Q: How can a nanobody grip a surface where aromatic and aliphatic side chains lie among charged groups and exposed backbone? That is the problem posed by this site on the ribosomal silencing factor RsfS from Acidobacteriota.

The target sequence is: MTVTPEIELAVSAALDRKARQIVVLDLRGISNITDYFLICHGTSSRQVQAIADAIAERLSGSPHREARIEGYRQGEWVLMDFIDFVVHIFTGEKRSFFNLERLWGDAPRKPYEDDFNDRSPTASLSRRTASARRDE

The starting nanobody is: QVQLAESGGGLVQPGGSLRLSCSASGGIESIILEGWYRQAPGKQRELVASILLFSRHITNYADSVKGRFTISRDNVEKRVYLEMNNLKPEDTAVYYCNAQDPDGEYWGQGTQVTVSS

Folding the sequences together gives this model.
């Protein structure tokens, strides 16, 4: 699956703020409304807001790349609508609850690995099975 | 508490059309995700269509219904519709309306759709 340079910049900005479990869903064969979802989570509302800020700043130099933002104040589900892609930044709890990844389960996806050793607490399984071992 | 009620099911011949409606009551202003699921006898419940209710409504469809079914929402009446065209015997199932807000997931009681010659 190939993504756009703007999505790669958004992913990079999210990683800079230690966003977790970044995945991009390719909706081009599924939705006529937008081409991609970028989904990730933070560990707190403040981190969710910081991730949104970093993405907004990184993309602000591109013409026509201002997002319409919803949910920023609460920081539990921040949505950034760039029209041709939509960023969803959740807290971990809200990500599991809304489970957008299930709803678009047929979409091709590209996960992005993170380097964060701060995976906690109840899981000590192998890195190879990170989703299985470290499913929160 | 959100309460959902489906209507519009029935018996139709192959190639026919039906329109399902789902009404929502209670604390419905916080609903952000709605959809239709179906369950045929002996099969698992499956997604038919969903609609994400933020600044732009974003829809999703199961492959088996793309081009034949349309989900839509009337924001004034707080109703979700499923327009079903070119119905096939394989579409026979109980159809359920679903809604989610930050605090919960809600289901209707279901409406039967039977496609039979």
């Amino acid at each position: 699956m190939t993504v756009t340079p703007e999505i790669e910049l958004a992913v990079s900005a999210a990683l800079d703020r230690k966003a977790r479990q970044i995945v991009v869903l390719d909706l081009r064969g599924i939705s006529n409304i937008t081409d991609y979802f970028l989904i990730c989570h933070g560990t707190s509302s403040r981190q969710v807001q910081a991730i949104a800020d970093a993405i907004a700043e990184r993309l602000s130099g591109s013409p026509h790349r201002e997002a319409r933002i919803e949910g920023y104040r609460q920081g539990e589900w921040v949505l950034m609508d760039f029209i041709d892609f939509v960023v969803h930044i959740f807290t971990g709890e809200k990500r599991s609850f809304f489970n957008l990844e299930r709803l678009w389960g047929d979409a091709p996806r590209k996960p992005y690995e993170d380097d964060f050793n701060d995976r906690s607490p109840t899981a000590s399984l192998s890195r190879r099975t990170a989703s299985a071992r470290r499913d929160e | 508490q959100v309460q959902l009620a489906e209507s519009g099911g029935g018996l139709v011949q192959p190639g026919g059309s039906l329109r399902l409606s789902c009404s929502a009551s209670g604390g419905i202003e916080s609903i952000i995700l709605e959809g239709w699921y179906r369950q045929a006898p002996g099969k698992q419940r499956e997604l038919v269509a969903s609609i994400l209710l933020f600044s732009r409504h974003i829809t999703n469809y199961a492959d088996s219904v793309k081009g034949r079914f349309t989900i839509s929402r009337d924001n004034v009446e707080k109703r979700v519709y499923l327009e079903m065209n070119n119905l096939k015997p394989e579409d026979t199932a109980v159809y359920y309306c679903n809604a989610q807000d930050p605090d919960g997931e809600y289901w209707g009681q279901g409406t039967q759709v039977t496609v039979s010659s």

A: It has to cover the greasy patches while giving partners to any polar groups it buries. All structures and binding effects here are computed, so experiments could tell a different story. Numbering runs sequentially along each chain, with no antibody scheme.

Q: Each round edits the binder, starting from the best design so far. What does S55->K do in CDR2?

A: The predicted effect is strongly negative. Binder S55 rests against target R68 and makes a backbone hydrogen bond to target E70. The variant has no reliable pose, but a long, positive lysine may be crowded there or repelled by R68.

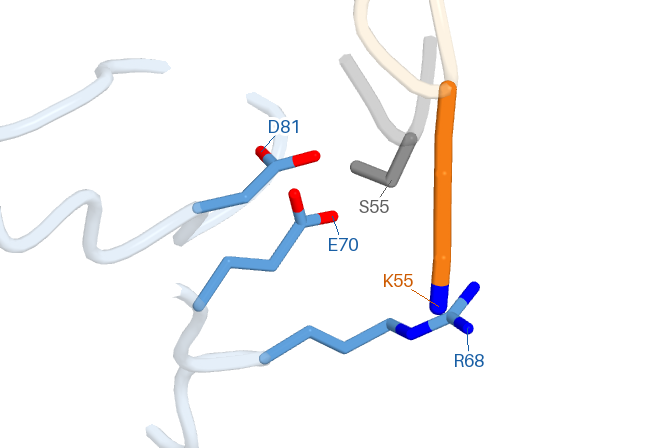
S55->K is shown near target R68, E70 and D81, with the old side chain gray, the new one orange and target residues blue. Throughout, dashed lines are the polar contacts of just the one model drawn; the text counts only contacts that most of the models share.

Q: And R56->I, next door?

A: It is disfavored by the calculation. Binder R56 forms a salt bridge with target D81 and lies against target I33 and I83, hydrogen bonding to their backbones. The variant's placement is uncertain, but an isoleucine side chain cannot supply those polar bonds.

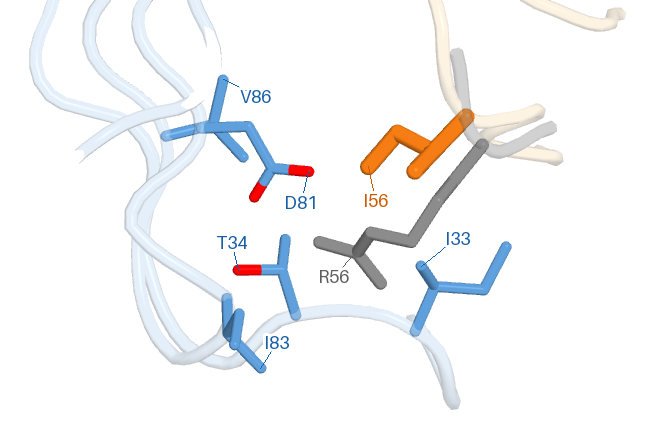
R56->I is shown with target I33, D81 and I83.

Q: What about R56->P?

A: This is expected to be a much weaker binder, and no dependable pose emerges. Proline also lacks arginine's polar tip, and its ring restricts the backbone, which may distort CDR2.

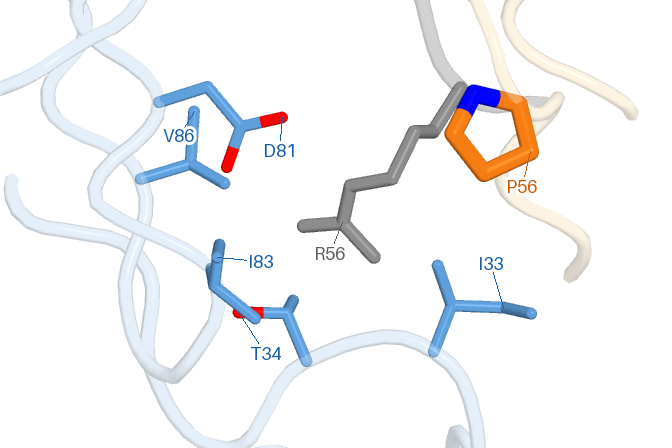
R56->P is overlaid on the earlier pose, near target I33, D81 and I83.

Q: How does L52->G/G104->E fare?

A: The calculation strongly disfavors it. Binder L52 in CDR2 nestles against target F37, W77 and W104, while binder G104 in CDR3 only grazes target F97. Glycine could leave the aromatic patch uncovered, but with paired edits and no trustworthy pose, the cause stays open.

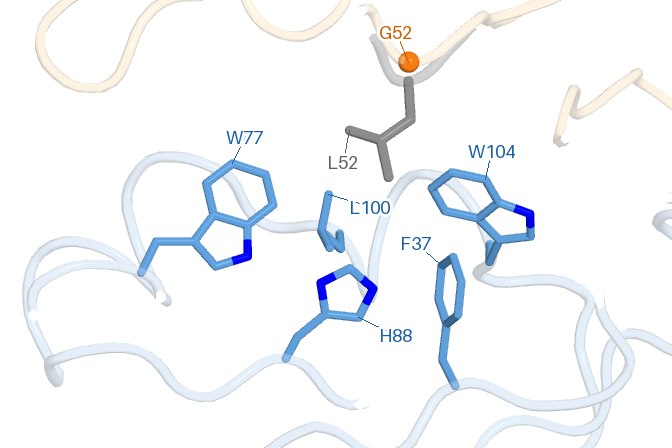
L52->G is overlaid on the earlier pose, near target F37, W77 and W104.

Q: And L52->F/D101->E?

A: The predicted effect is again strongly negative, with no settled pose. Phenylalanine may be too bulky for leucine's place among the target's rings. Binder D101 in CDR3 only brushes target F97 and F98, though its edit could also contribute.

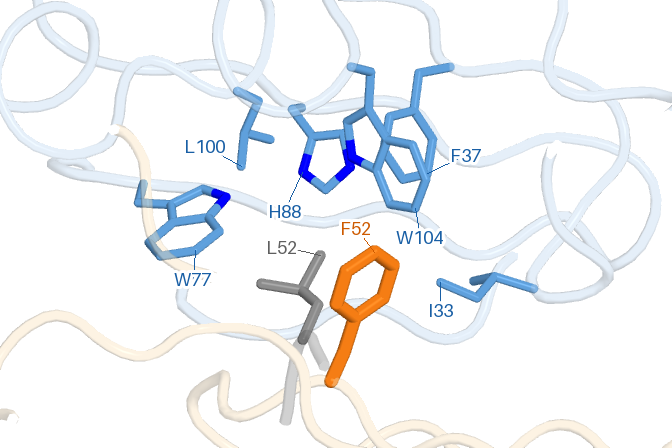
L52->F is shown among target F37, W77 and W104.

Q: What happens with I32->A/Q100->I?

A: The predicted effect is neutral, so the starting design stays. In CDR1, binder position 32 gives up its hold on target W77 and F98. In CDR3, position 100 goes from skimming target F97 and F98 to packing against them. Binder I31 also gains target E70 and W77, while binder L52 loses target W104. The gains and losses may cancel.

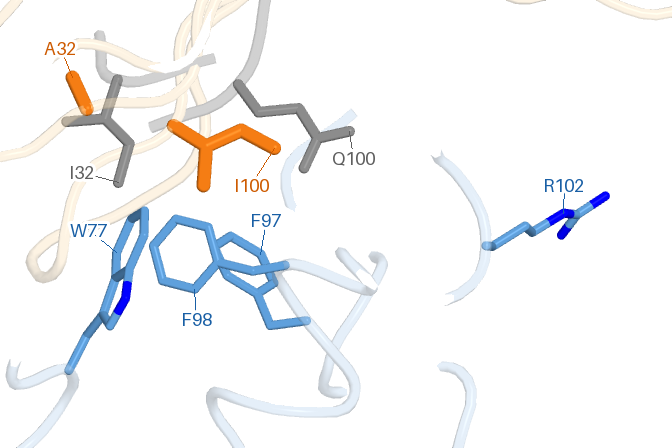
I32->A/Q100->I is shown with target W77, F97 and F98.

Q: What does F54->I/Q100->K do?

A: It is expected to be a much stronger binder and becomes the best design so far. Binder K100 lies along target F97 and F98 and hydrogen bonds to the F97 backbone, where glutamine made only glancing contact. Lysine plausibly suits this helix because its carbon chain covers rings while its amine reaches a carbonyl. In CDR2, binder I54 keeps phenylalanine's contact with target L79 but not H88, and binder L52 loses target W104. Neither edit can be credited alone.

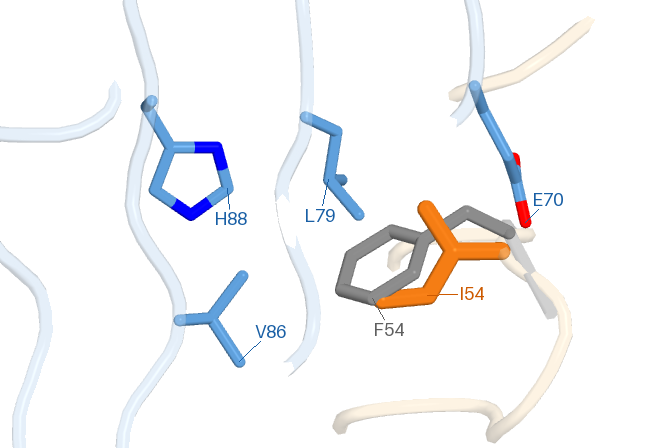
F54->I is shown with target E70, L79 and H88.

Q: On that design, what about R56->W/P102->W?

A: The predicted effect is negative. Binder W56 touches target I33, D81 and V86 but lacks arginine's salt bridge and backbone bonds. In CDR3, binder W102 keeps proline's backbone bond to target K94, hydrogen bonds to target E76, and leans on E76, W77, K94 and F98. Binder D103 also pairs with target K94, and binder L52 reaches target L100. The added contact apparently cannot make up for the arginine.

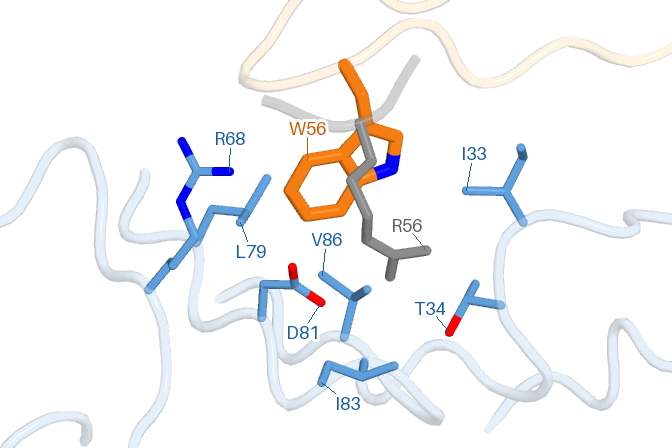
R56->W is shown with target I33, D81 and V86.

Q: How does I32->F/L33->F turn out?

A: It is heavily disfavored by the calculation. Binder I32 sits against target W77 and F98, and binder L33 against target L103. The new rings may overfill this space, though without a credible pose that is a guess.

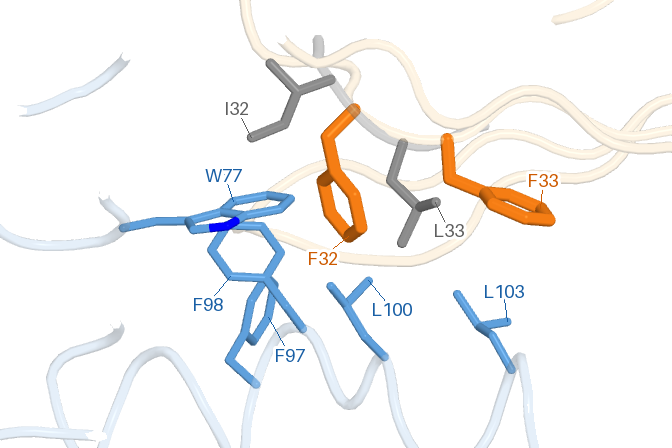
I32->F/L33->F is shown with target W77, F98 and L103.

Q: And I32->L alone?

A: The predicted effect is large and positive, and the edit is carried forward. Binder L32 meets the same target residues, W77 and F98. Elsewhere, binder S55 gains target L79, and binder R56 stops packing against target I83. These contacts do not explain so large a gain; perhaps branching farther from the backbone fits the rings better.

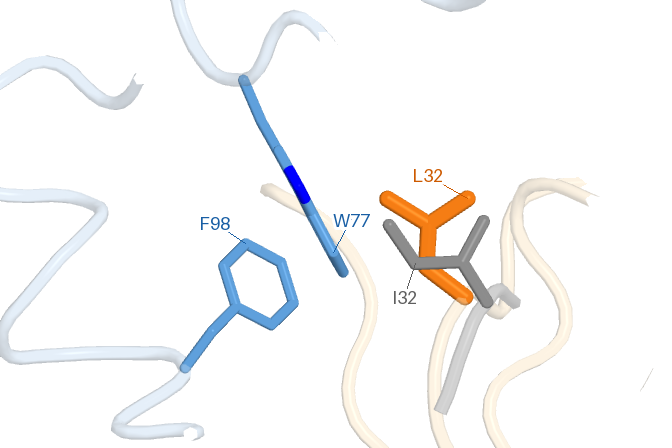
I32->L is shown with target W77 and F98.

Q: What comes of I54->G/D101->L?

A: A weaker binder is expected. Binder I54 by now covers target W77 and L79, whereas glycine scarcely reaches target E70 and L79. Binder position 101 stays marginal beside target F97 and F98. Binder L32 loses target W77 and F98, binder I31 gains target E70 and W77, and binder S55 shifts from target L79 to R68. Lost hydrophobic packing is a plausible cause.

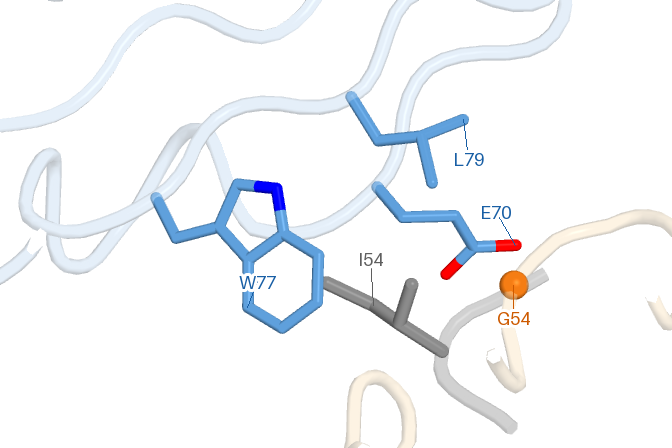
I54->G is shown with target E70, W77 and L79.

Q: What does R56->H do?

A: The calculation disfavors it by a wide margin. Histidine touches target I33 and hydrogen bonds to target D81, but the salt bridge and the bonds to the target's I33 and I83 backbone vanish. Other contacts rearrange: binder L32 loses target F98, binder I54 trades target W77 for V86, and binder S55 leaves target L79 for R68 and D81. Histidine is probably too short and too weakly charged to replace arginine.

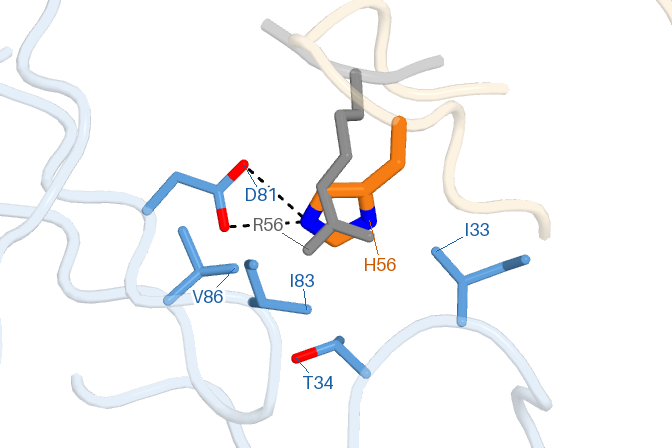
R56->H is shown with target I33, D81 and I83.

Q: And S55->G/G104->T?

A: This pair is favored by the calculation and becomes the best design so far. Binder position 55 exchanges contact with target L79 for a backbone hydrogen bond to target E70, which glycine's flexibility may ease. Binder T104, like glycine, hardly meets target F97, but neighboring binder D103 gains a salt bridge with target K94. Either edit could be responsible.

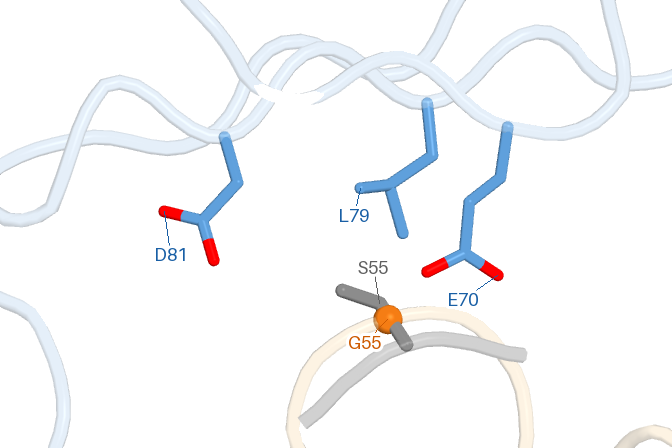
S55->G is shown with target E70, L79 and D81.

Q: How does L32->V/R56->M fare?

A: It is expected to be a far weaker binder. Binder V32 still contacts target W77 and F98. Binder M56 keeps only the packing against target I33, losing arginine's polar bonds, while binder L52 and I58 gain target L100 and W104, respectively. Earlier rounds point to the missing arginine, but the shorter valine may also cost something.

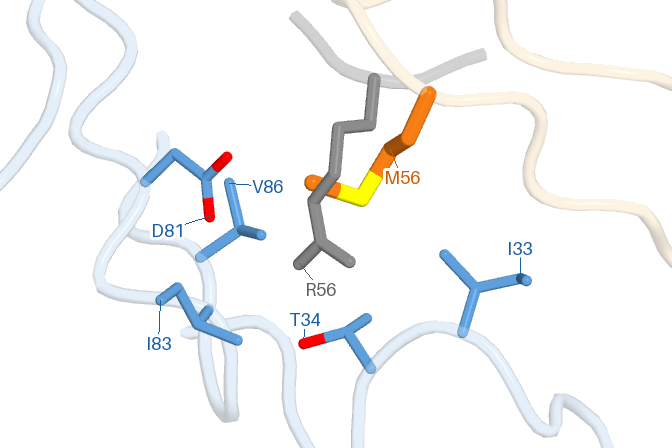
R56->M is shown with target I33, D81 and I83.

Q: What about P102->L/T104->G?

A: Predicted binding is essentially unchanged, and the edits are not kept. Binder L102 retains the backbone bond to target K94 and adds contact with target F98, while binder position 104 still only skims target F97. Binder I58 also gains target T34. The extra contacts bring no evident benefit.

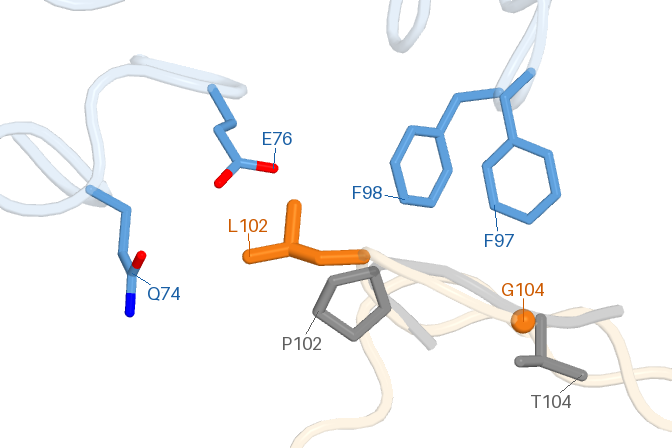
P102->L/T104->G is shown with target E76, F97 and F98.

Q: Which design is best overall?

A: The one carrying I32->L/F54->I/S55->G/Q100->K/G104->T. It has a confidently modelled interface and is expected to be a much stronger binder than the start.

Its sequence is: QVQLAESGGGLVQPGGSLRLSCSASGGIESILLEGWYRQAPGKQRELVASILLIGRHITNYADSVKGRFTISRDNVEKRVYLEMNNLKPEDTAVYYCNAKDPDTEYWGQGTQVTVSS

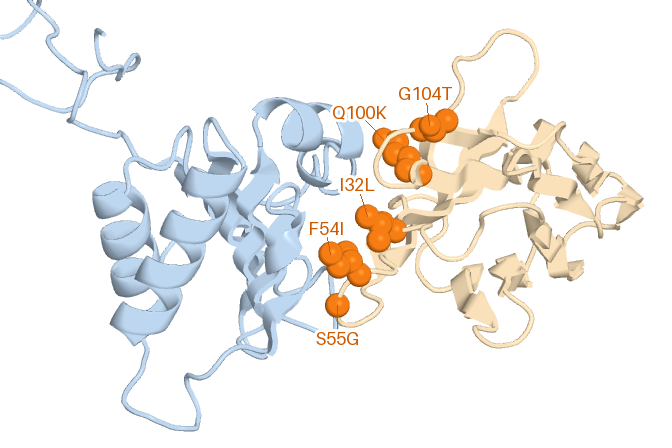
The whole complex is shown with the target pale blue, the binder pale orange and side chains that differ from the start as orange spheres.

Q: What does this target want from a binder?

A: The predictions favor a polar anchor beside well-fitted aliphatic side chains. The anchor is binder R56, which pairs with target D81 and bonds to the backbone of target I33 and I83. Binder L32 covers target W77 and F98, where leucine is clearly preferred to isoleucine. Binder L33, L52, I54 and I58 extend that cover over target residues including L103, W104, L79 and F37.

The favored design also lays binder K100 across target F97 and F98, and makes polar links from binder G55, N60 and D103 to target E70, L103 and K94, respectively. I54, G55 and K100 come from paired edits, so their individual worth is less certain.

The predictions argue against replacing binder R56 or putting lysine at binder position 55. More tentatively, they disfavor aromatic rings at binder positions 32, 33 and 52, and glycine at 52 or 54.